Biochemist: The target is a BON domain-containing protein from Burkholderiales.

Target sequence: MKHAAPVLALLCAVAAPHAASAQDAAAPLKQNWFDDPFFRVSAGLPGCPEPEGPFYTAEERRIQIHSRLERGTSCWLAGKCSDSNAYRYDKPLAPKVRAALEAVPGLRRGSVWVMVQRRWVYLQGCVPSPALARQLERAARALPDVEAVVPDLMVGARGKPPYPVAGR

Starting minibinder: MSKLEKKAEKLDKIIKALMVKTEKLKQRKRYLEREKEDGSGDIEIISITITILTFLIPILKGMYEAVKKQLQ

This is the structural model for those sequences.
């Protein structure tokens, strides 16, 4: 017996006012306000839930501004970054992460997304084995500009993913 | 690699692992709070764990910096 009571409407992906006709309380629109890198590198496991990614409502954006100030200055305060905003490193880092992951044998058998924030790499999605998950993590961690890797990969495409899912 | 270099490497790995664990706990906490679960107190347990890690990580970073200074 499933007791999921979704608060968010399913049809907000188009973000058009004319498409949201199902109810008065259509789910608040989410946007990538900060343009944080978020991309898919493989699609080999059908049914893998798409991560929410760095998409926020306008209300959530206000909270994120404060959190990003705290997180973004820590690298500079530790003397590890010349830029006081570590998020500025993410755009040039993202293609390097993509290349490193694409070089891992077996990537195409998984369904993997990447998010990059303040030089942290979030690996989200599904892989066919724990070994592939470890290989992807090692590949991302080996990059010199990566401060940390958060492995949020599920083995298989069934069950509750360890990452926030889009539309929930 | 010298004994001191090995100690610094081990400390760095431990610190980074704890930072990642802390981030995953913060993500889980935000998810549970957004769902407004009346749950078994998982948010409370996670919050205590985050608090402990938030105190521990700076201590370990201080130890790491002390070791790095000795290598200079």
């Amino acid at each position: 017996m499933k007791h999921a009571a979704p608060v968010l409407a399913l049809l907000c992906a188009v973000a058009a006012p004319h498409a949201a006709s199902a109810q008065d309380a259509a789910a608040p629109l989410k946007q990538n306000w900060f343009d944080d890198p978020f991309f898919r590198v493989s699609a080999g496991l059908p049914g893998c839930p798409e991560p929410e990614g760095p998409f926020y409502t306008a209300e959530e954006r206000r909270i994120q501004i404060h959190s990003r100030l705290e997180r973004g200055t820590s690298c500079w305060l530790a003397g590890k970054c010349s830029d006081s905003n570590a998020y500025r490193y993410d755009k040039p880092l993202a293609p390097k992460v993509r290349a490193a992951l694409e070089a891992v044998p077996g990537l195409r058998r998984g369904s993997v997304w990447v998010m990059v924030q303040r030089r942290w790499v979030y690996l989200q999605g599904c892989v066919p084995s724990p070994a592939l998950a470890r290989q992807l993590e090692r590949a991302a961690r080996a990059l010199p500009d990566v401060e940390a890797v958060v492995p949020d990969l599920m083995v298989g495409a069934r069950g509750k993913p360890p990452y926030p899912v889009a539309g929930r | 690699m010298s004994k001191l270099e090995k100690k610094a490497e081990k400390l760095d790995k431990i610190i980074k692992a704890l930072m990642v664990k802390t981030e995953k706990l913060k993500q889980r906490k935000r998810y549970l709070e957004r769902e407004k679960e009346d749950g078994s107190g998982d948010i409370e347990i996670i919050s205590i764990t985050i608090t402990i890690l938030t105190f521990l990580i700076p201590i370990l970073k201080g130890m790491y910096e002390a070791v790095k200074k000795q290598l200079q």

Structural biologist: All structures and binding outcomes here are computed, not measured.

Biochemist: The first trial is Y31E, in binder helix 1, where Tyr31 rests against target Lys160. True or false: the edit weakens predicted binding.

Structural biologist: True, it is predicted to be weaker, so the starting design remains the incumbent. The variant has no reliable bound position from which to read contacts. A short, acidic side chain may be a poor substitute for tyrosine's broad packing surface.

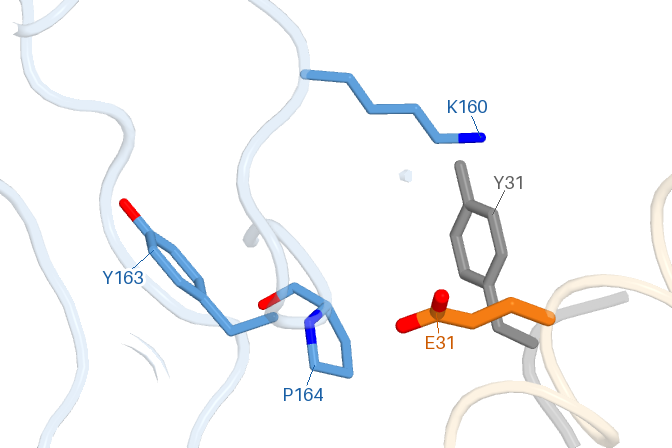
Y31E is laid onto the earlier design's pose, with the old side chain gray, the new one orange, and target Lys160, Tyr163 and Pro164 blue. Here and below, any dashes link polar atoms that lie close in one sampled model; the discussion ignores those that don't recur across predictions.

Biochemist: Binder Lys16, in helix 1, grazes target Glu147. What happens to binding with K16I?

Structural biologist: Predicted binding increases greatly, and this becomes the incumbent. Ile16 packs against target Glu147 and Ala148. Despite the nearby acid, this spot seems to suit a compact hydrophobic group better than a flexible positive one.

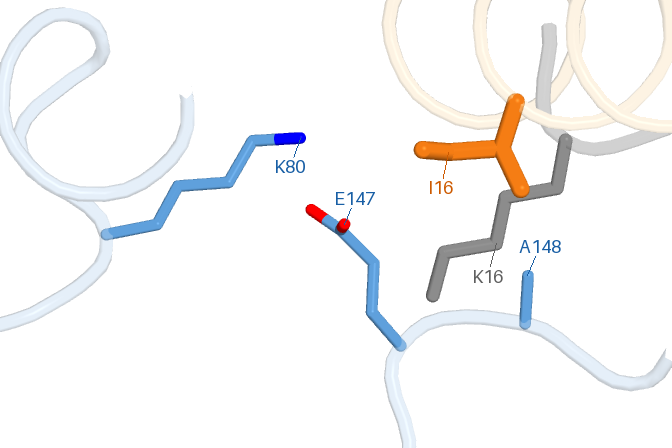
K16I is shown with target Lys80, Glu147 and Ala148.

Biochemist: Binder Asp12, in helix 1, forms a salt bridge with target Lys80. Is the D12Y variant predicted to bind more strongly?

Structural biologist: No, it appears comparable and is not kept. Tyr12 lies against target Ala78, Lys80 and Glu147, hydrogen-bonding to the last. Binder Glu9 now pairs with Lys80, and binder Tyr64 bonds to Ala78's backbone. These gains may only offset the lost bridge.

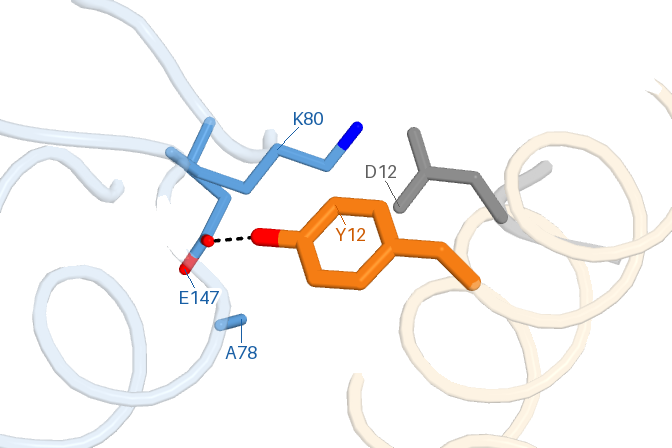
D12Y is shown with target Ala78, Lys80 and Glu147.

Biochemist: In the binder's loop, Glu37 touches target Lys160 and forms a salt bridge with it. Assess whether E37D is likely to gain or lose affinity.

Structural biologist: Likely neither; predicted affinity holds, and Glu37 stays. The shorter aspartate has no lasting target contact, which suggests that this bridge contributes little.

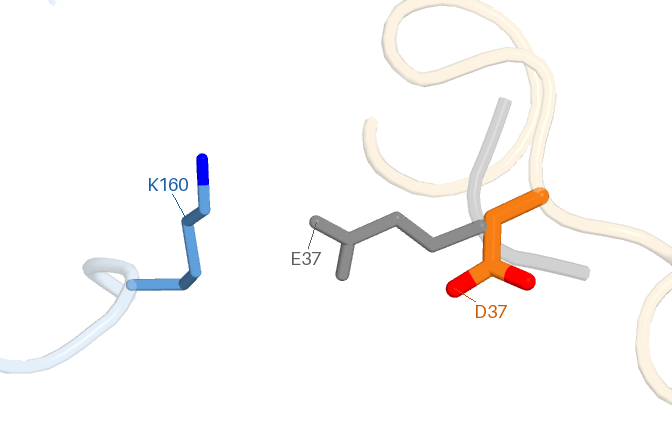
E37D is shown with target Lys160.

Biochemist: Binder Met19, in helix 1, leans on target Trp120. True or false: M19F makes a weaker binder.

Structural biologist: True, it is predicted to be far weaker, and Met19 stays. No dependable binding arrangement emerges. Perhaps the rigid ring cannot fit beside Trp120 where a flexible chain can.

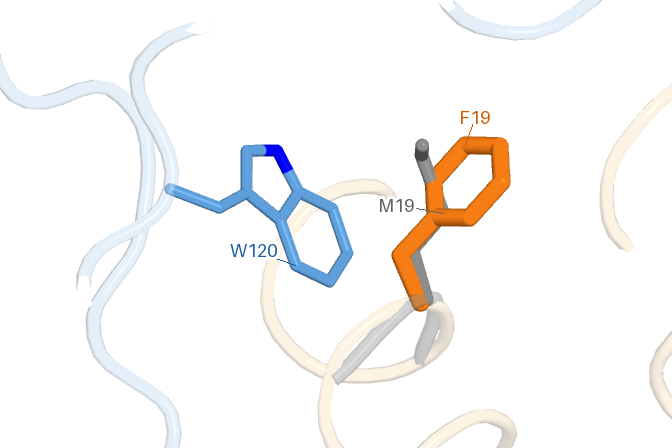
M19F is laid onto the earlier design's pose beside target Trp120.

Biochemist: In helix 2, binder Glu65 just brushes target Leu77 and Ala78. What does E65M do to binding?

Structural biologist: Modelled binding increases, so Met65 joins Ile16 in the incumbent. It only skims Leu77, so the contacts hardly explain the gain. Removing a charge beside a nonpolar patch may help.

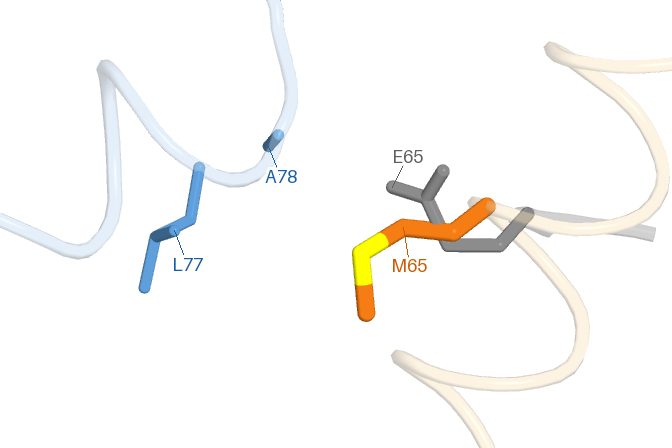
E65M is shown with target Leu77 and Ala78.

Biochemist: Binder Glu35, in helix 1, makes glancing contact with target Arg168. Is E35M predicted to bind more strongly?

Structural biologist: No, it appears comparable, and Glu35 remains. Methionine also only grazes Arg168, perhaps too lightly for the change in charge to matter.

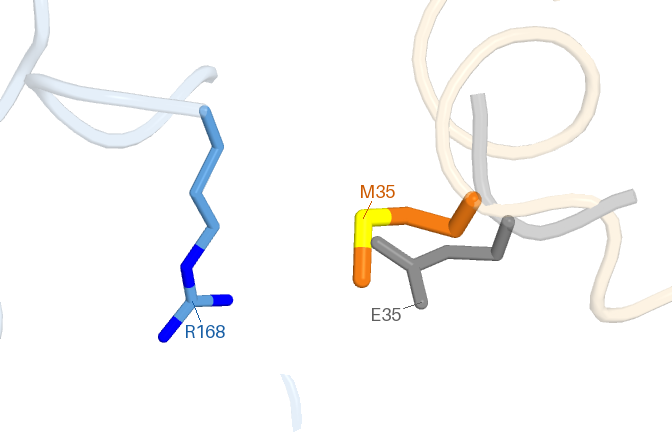
E35M is shown with target Arg168.

Biochemist: Back to binder Met19, against target Trp120. Is M19Q likely to gain or lose affinity?

Structural biologist: Likely neither; computed affinity holds, and the incumbent stands. Gln19 still meets Trp120, although binder Lys24 loses its packing with target Val150. Since glutamine is tolerated and phenylalanine is not, a slim, flexible shape seems more important here than hydrophobicity.

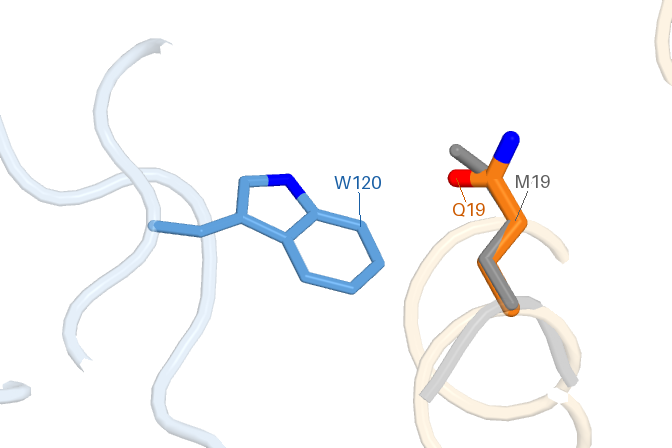
M19Q is shown with target Trp120.

Biochemist: Binder Ser40, in helix 2, has no persistent contact with the target. True or false: S40N weakens binding.

Structural biologist: False; predicted binding barely shifts, and Ser40 stays. Asparagine finds no regular partner either, as one might expect of a polar swap outside the interface.

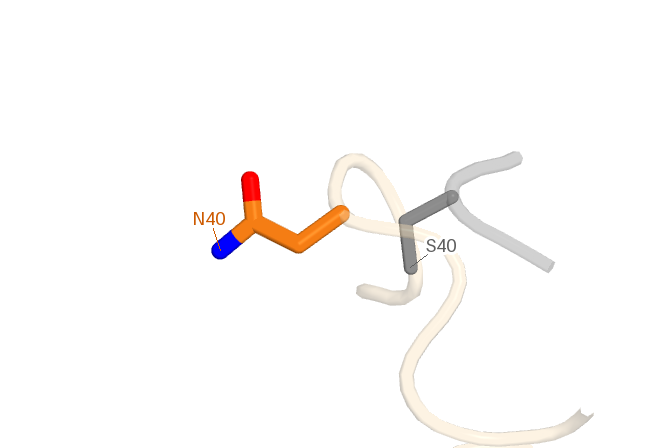
S40N is shown with no target residue near enough to draw.

Biochemist: Binder Gln27, in helix 1, hydrogen-bonds to target Asp152. What happens if Q27K is introduced?

Structural biologist: Predicted binding stays put, so Gln27 is retained. Lys27 forms a salt bridge with the same aspartate. Charged groups are costly to pull from water, which may leave the bridge worth no more than the hydrogen bond.

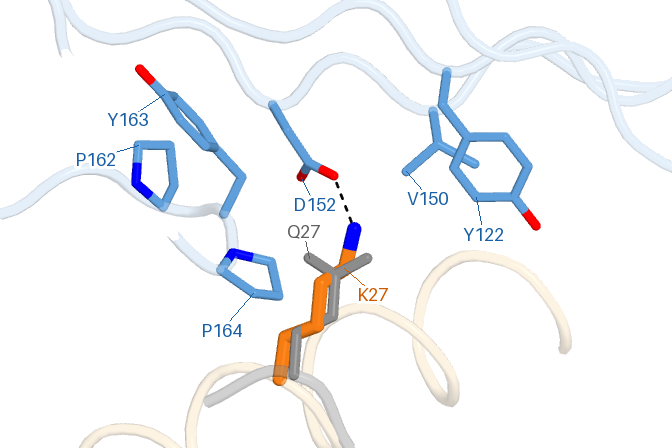
Q27K is shown with target Asp152 and neighbours including Tyr122, Val150 and Pro164.

Biochemist: This trial combines K24R and L32N in binder helix 1. Lys24 touches target Val150 and hydrogen-bonds to the backbone of target Pro151, while Leu32 has no stable contact. Is the variant predicted to bind more strongly?

Structural biologist: Yes, it appears to, and both edits enter the incumbent. Arg24 keeps the backbone bond, packs against Pro151 and forms a salt bridge with target Asp152. Asn32 hydrogen-bonds to target Lys160. Binder Gln27 and Arg30 also settle against target Pro164, and Arg30 pairs with target Glu52. This trial alone cannot divide the credit between the edits.

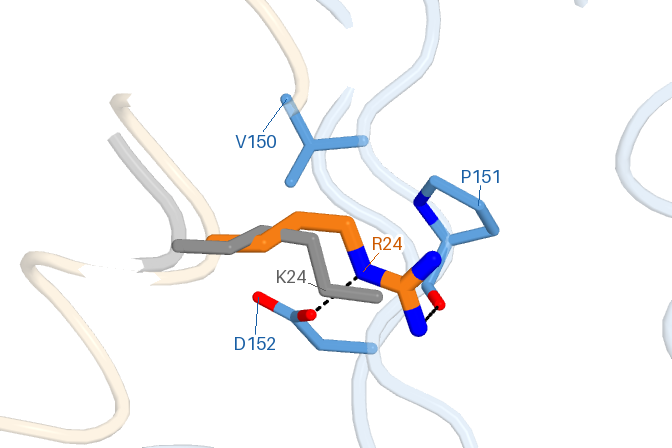
K24R is shown with target Val150, Pro151 and Asp152.

Biochemist: R24K reverts the binder residue now holding target Pro151 and Asp152, leaving Asn32 in place. Assess whether it gains or loses affinity.

Structural biologist: It is predicted to lose affinity, so Arg24 stays. Lysine touches target Val150 and keeps the backbone bond but lacks the Asp152 bridge. Binder Gln27 bonds to Asp152 again, while binder Tyr31 loses target Tyr163 and Val165. So arginine itself matters, plausibly because its broad guanidinium group helps it engage backbone and acid together.

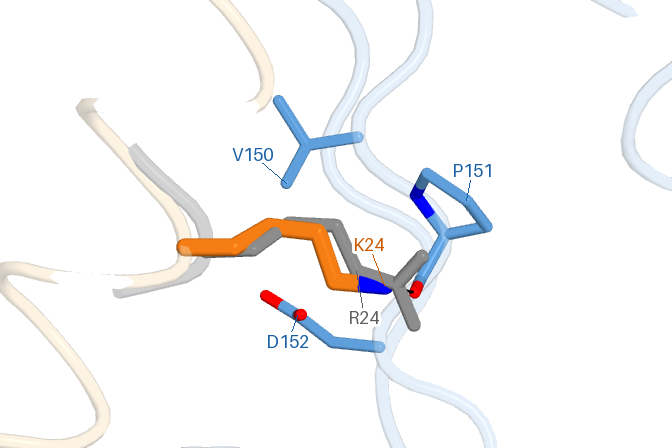
R24K is shown with target Val150, Pro151 and Asp152.

Biochemist: D12Y comes up again on this incumbent, where binder Asp12 still pairs with target Lys80. True or false: it weakens binding.

Structural biologist: False; modelled binding barely moves, and Asp12 stays. Tyr12 contacts target Lys80 and hydrogen-bonds to target Glu147. Binder Glu9 takes over the salt bridge, and binder Tyr64 and Lys68 bond to target Ala78's backbone. Again, the extra contacts seem to amount to an even trade.

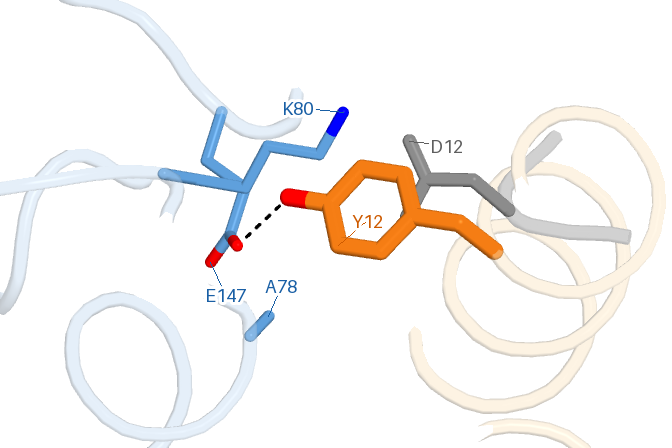
D12Y is shown beside target Ala78, Lys80 and Glu147.

Biochemist: Binder Tyr31 now nestles among target Lys160, Pro161, Tyr163 and Val165. What happens to binding with Y31R?

Structural biologist: It is predicted to stay about level, and Tyr31 is kept. Arg31 packs against target Lys160, Tyr163 and Pro164 and bonds to Pro161's backbone. Its charge sits near that of Lys160, but binder Glu35 switches from target Arg168 to Lys160, possibly compensating. Arginine's long chain may preserve packing that glutamate could not.

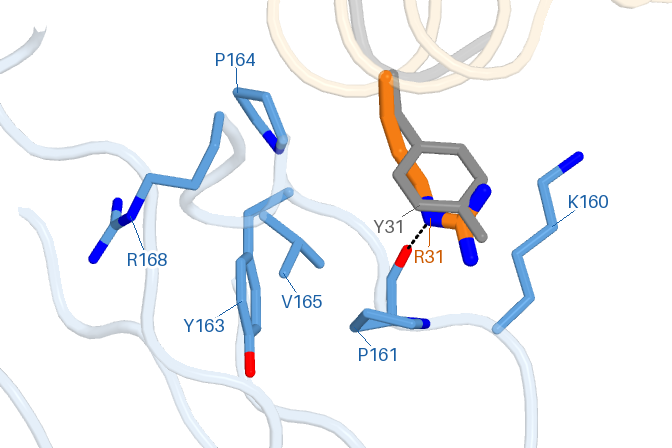
Y31R is shown with target Lys160, Pro161, Tyr163, Pro164, Val165 and Arg168.

Biochemist: Now R30Y with Y64M. Binder Arg30, in helix 1, pairs with target Glu52 and rests on target Pro164. Binder Tyr64, in helix 2, skims target Ala78 and Lys80. Is this variant predicted to bind more strongly?

Structural biologist: No, it appears to bind far more weakly, and neither edit is kept. Tyr30 retains Pro164 without the salt bridge, and Met64 has no lasting contact. Binder Gln27, Tyr31 and Glu35 also lose packing with target Pro164, Val165 and Arg168, respectively. Either edit could contribute.

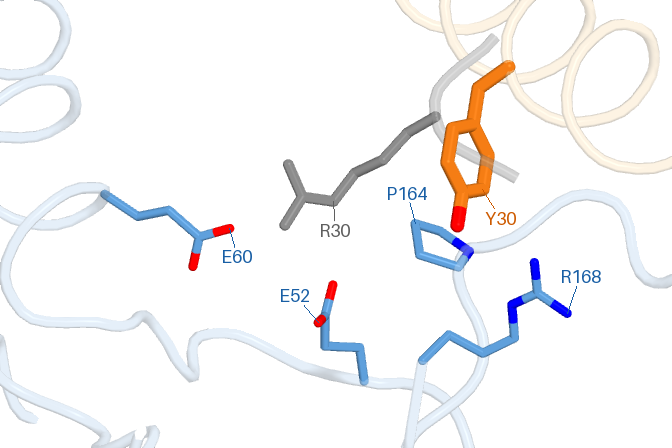
R30Y is shown with target Glu52, Glu60, Pro164 and Arg168.

Biochemist: R30W alone replaces that binder arginine, with its contacts to target Glu52 and Pro164. Is it likely to gain or lose affinity?

Structural biologist: A loss is predicted, so Arg30 stays. Tryptophan also keeps Pro164 but cannot form the bridge. Binder Tyr31 loses target Pro161 and Tyr163, though binder Lys26 is no longer close to the like-charged target Arg71. Both aromatic replacements suggest that packing at position 30 cannot replace the positive charge.

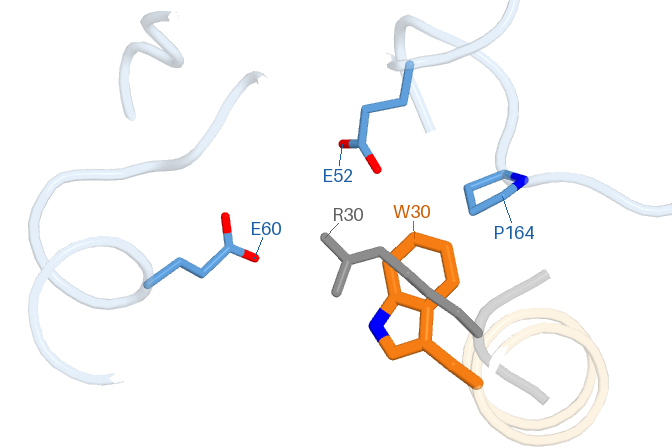
R30W is shown with target Glu52, Glu60 and Pro164.

Biochemist: Binder Glu23, in helix 1, forms a salt bridge with target Arg71, touches target Trp120, Tyr122 and Val150, and hydrogen-bonds to Tyr122. True or false: E23W weakens binding.

Structural biologist: True, predicted binding becomes far weaker, and Glu23 stays. Trp23 still meets Tyr122 and Val150, but the bridge, hydrogen bond and Trp120 contact vanish. Binder Arg30 and Tyr31 lose some packing too. The site probably needs a carboxylate to satisfy both polar partners.

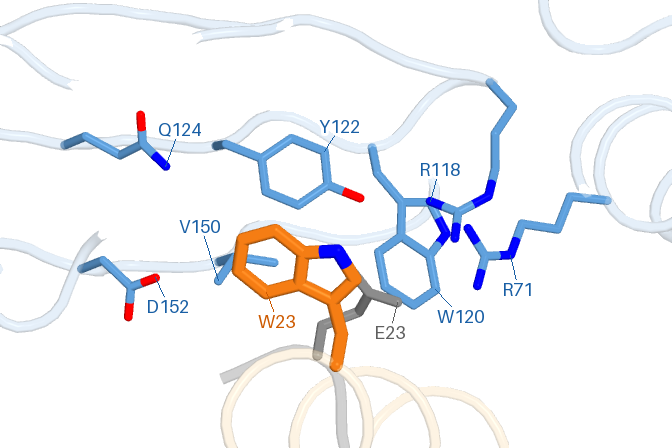
E23W is shown with target residues including Arg71, Trp120, Tyr122 and Val150.

Biochemist: Binder Lys26, in helix 1, sits near target Arg71, another positive charge. What happens to binding with K26Y?

Structural biologist: Predicted binding decreases sharply, so Lys26 stays. Tyr26 makes no sustained target contact, and binder Tyr31 loses target Tyr163 and Val165. The local contacts do not explain so large a drop, since an apparent repulsion is gone.

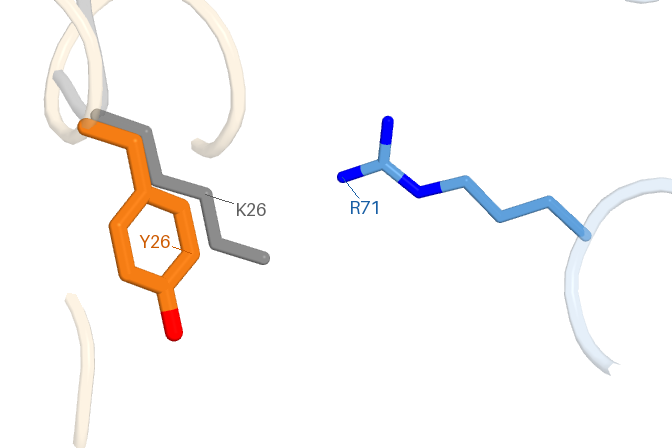
K26Y is shown with target Arg71.

Biochemist: Which design comes out best overall?

Structural biologist: The incumbent carrying K16I, K24R, L32N and E65M. It is predicted to bind far better than the start, with a confidently modelled interface.

Its sequence: MSKLEKKAEKLDKIIIALMVKTERLKQRKRYNEREKEDGSGDIEIISITITILTFLIPILKGMYMAVKKQLQ

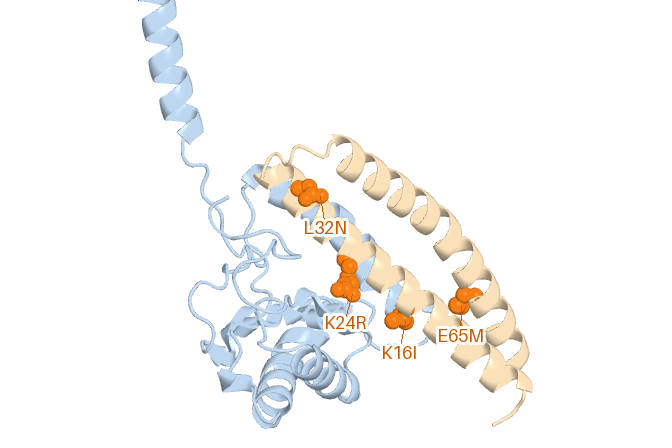
The final complex shows the target in pale blue and the binder in pale orange, with side chains changed from the start as orange spheres.

Biochemist: What does this target want from a binder?

Structural biologist: The predictions favor an interface carried mainly by binder helix 1. For packing, they favor a compact hydrophobic residue at 16 against target Glu147, a slim, flexible one at 19 against target Trp120, and tyrosine or arginine at 31 along the target loop around Tyr163. Methionine at 65 suits the neighbouring nonpolar patch.

The favored polar anchors are binder Glu23 with target Arg71 and Tyr122, binder Arg24 with target Pro151 and Asp152, and binder Arg30 with target Glu52. Binder Asn32 reaches target Lys160, though its separate value is unknown.

On the binder, the predictions argue against glutamate at 31 and the aromatic replacements tried at 19, 23, 26 and 30. They also caution against judging by contacts alone: added contacts around position 12 bring no clear predicted gain, and replacing Lys26 with tyrosine is costly even though it removes a like-charge pairing.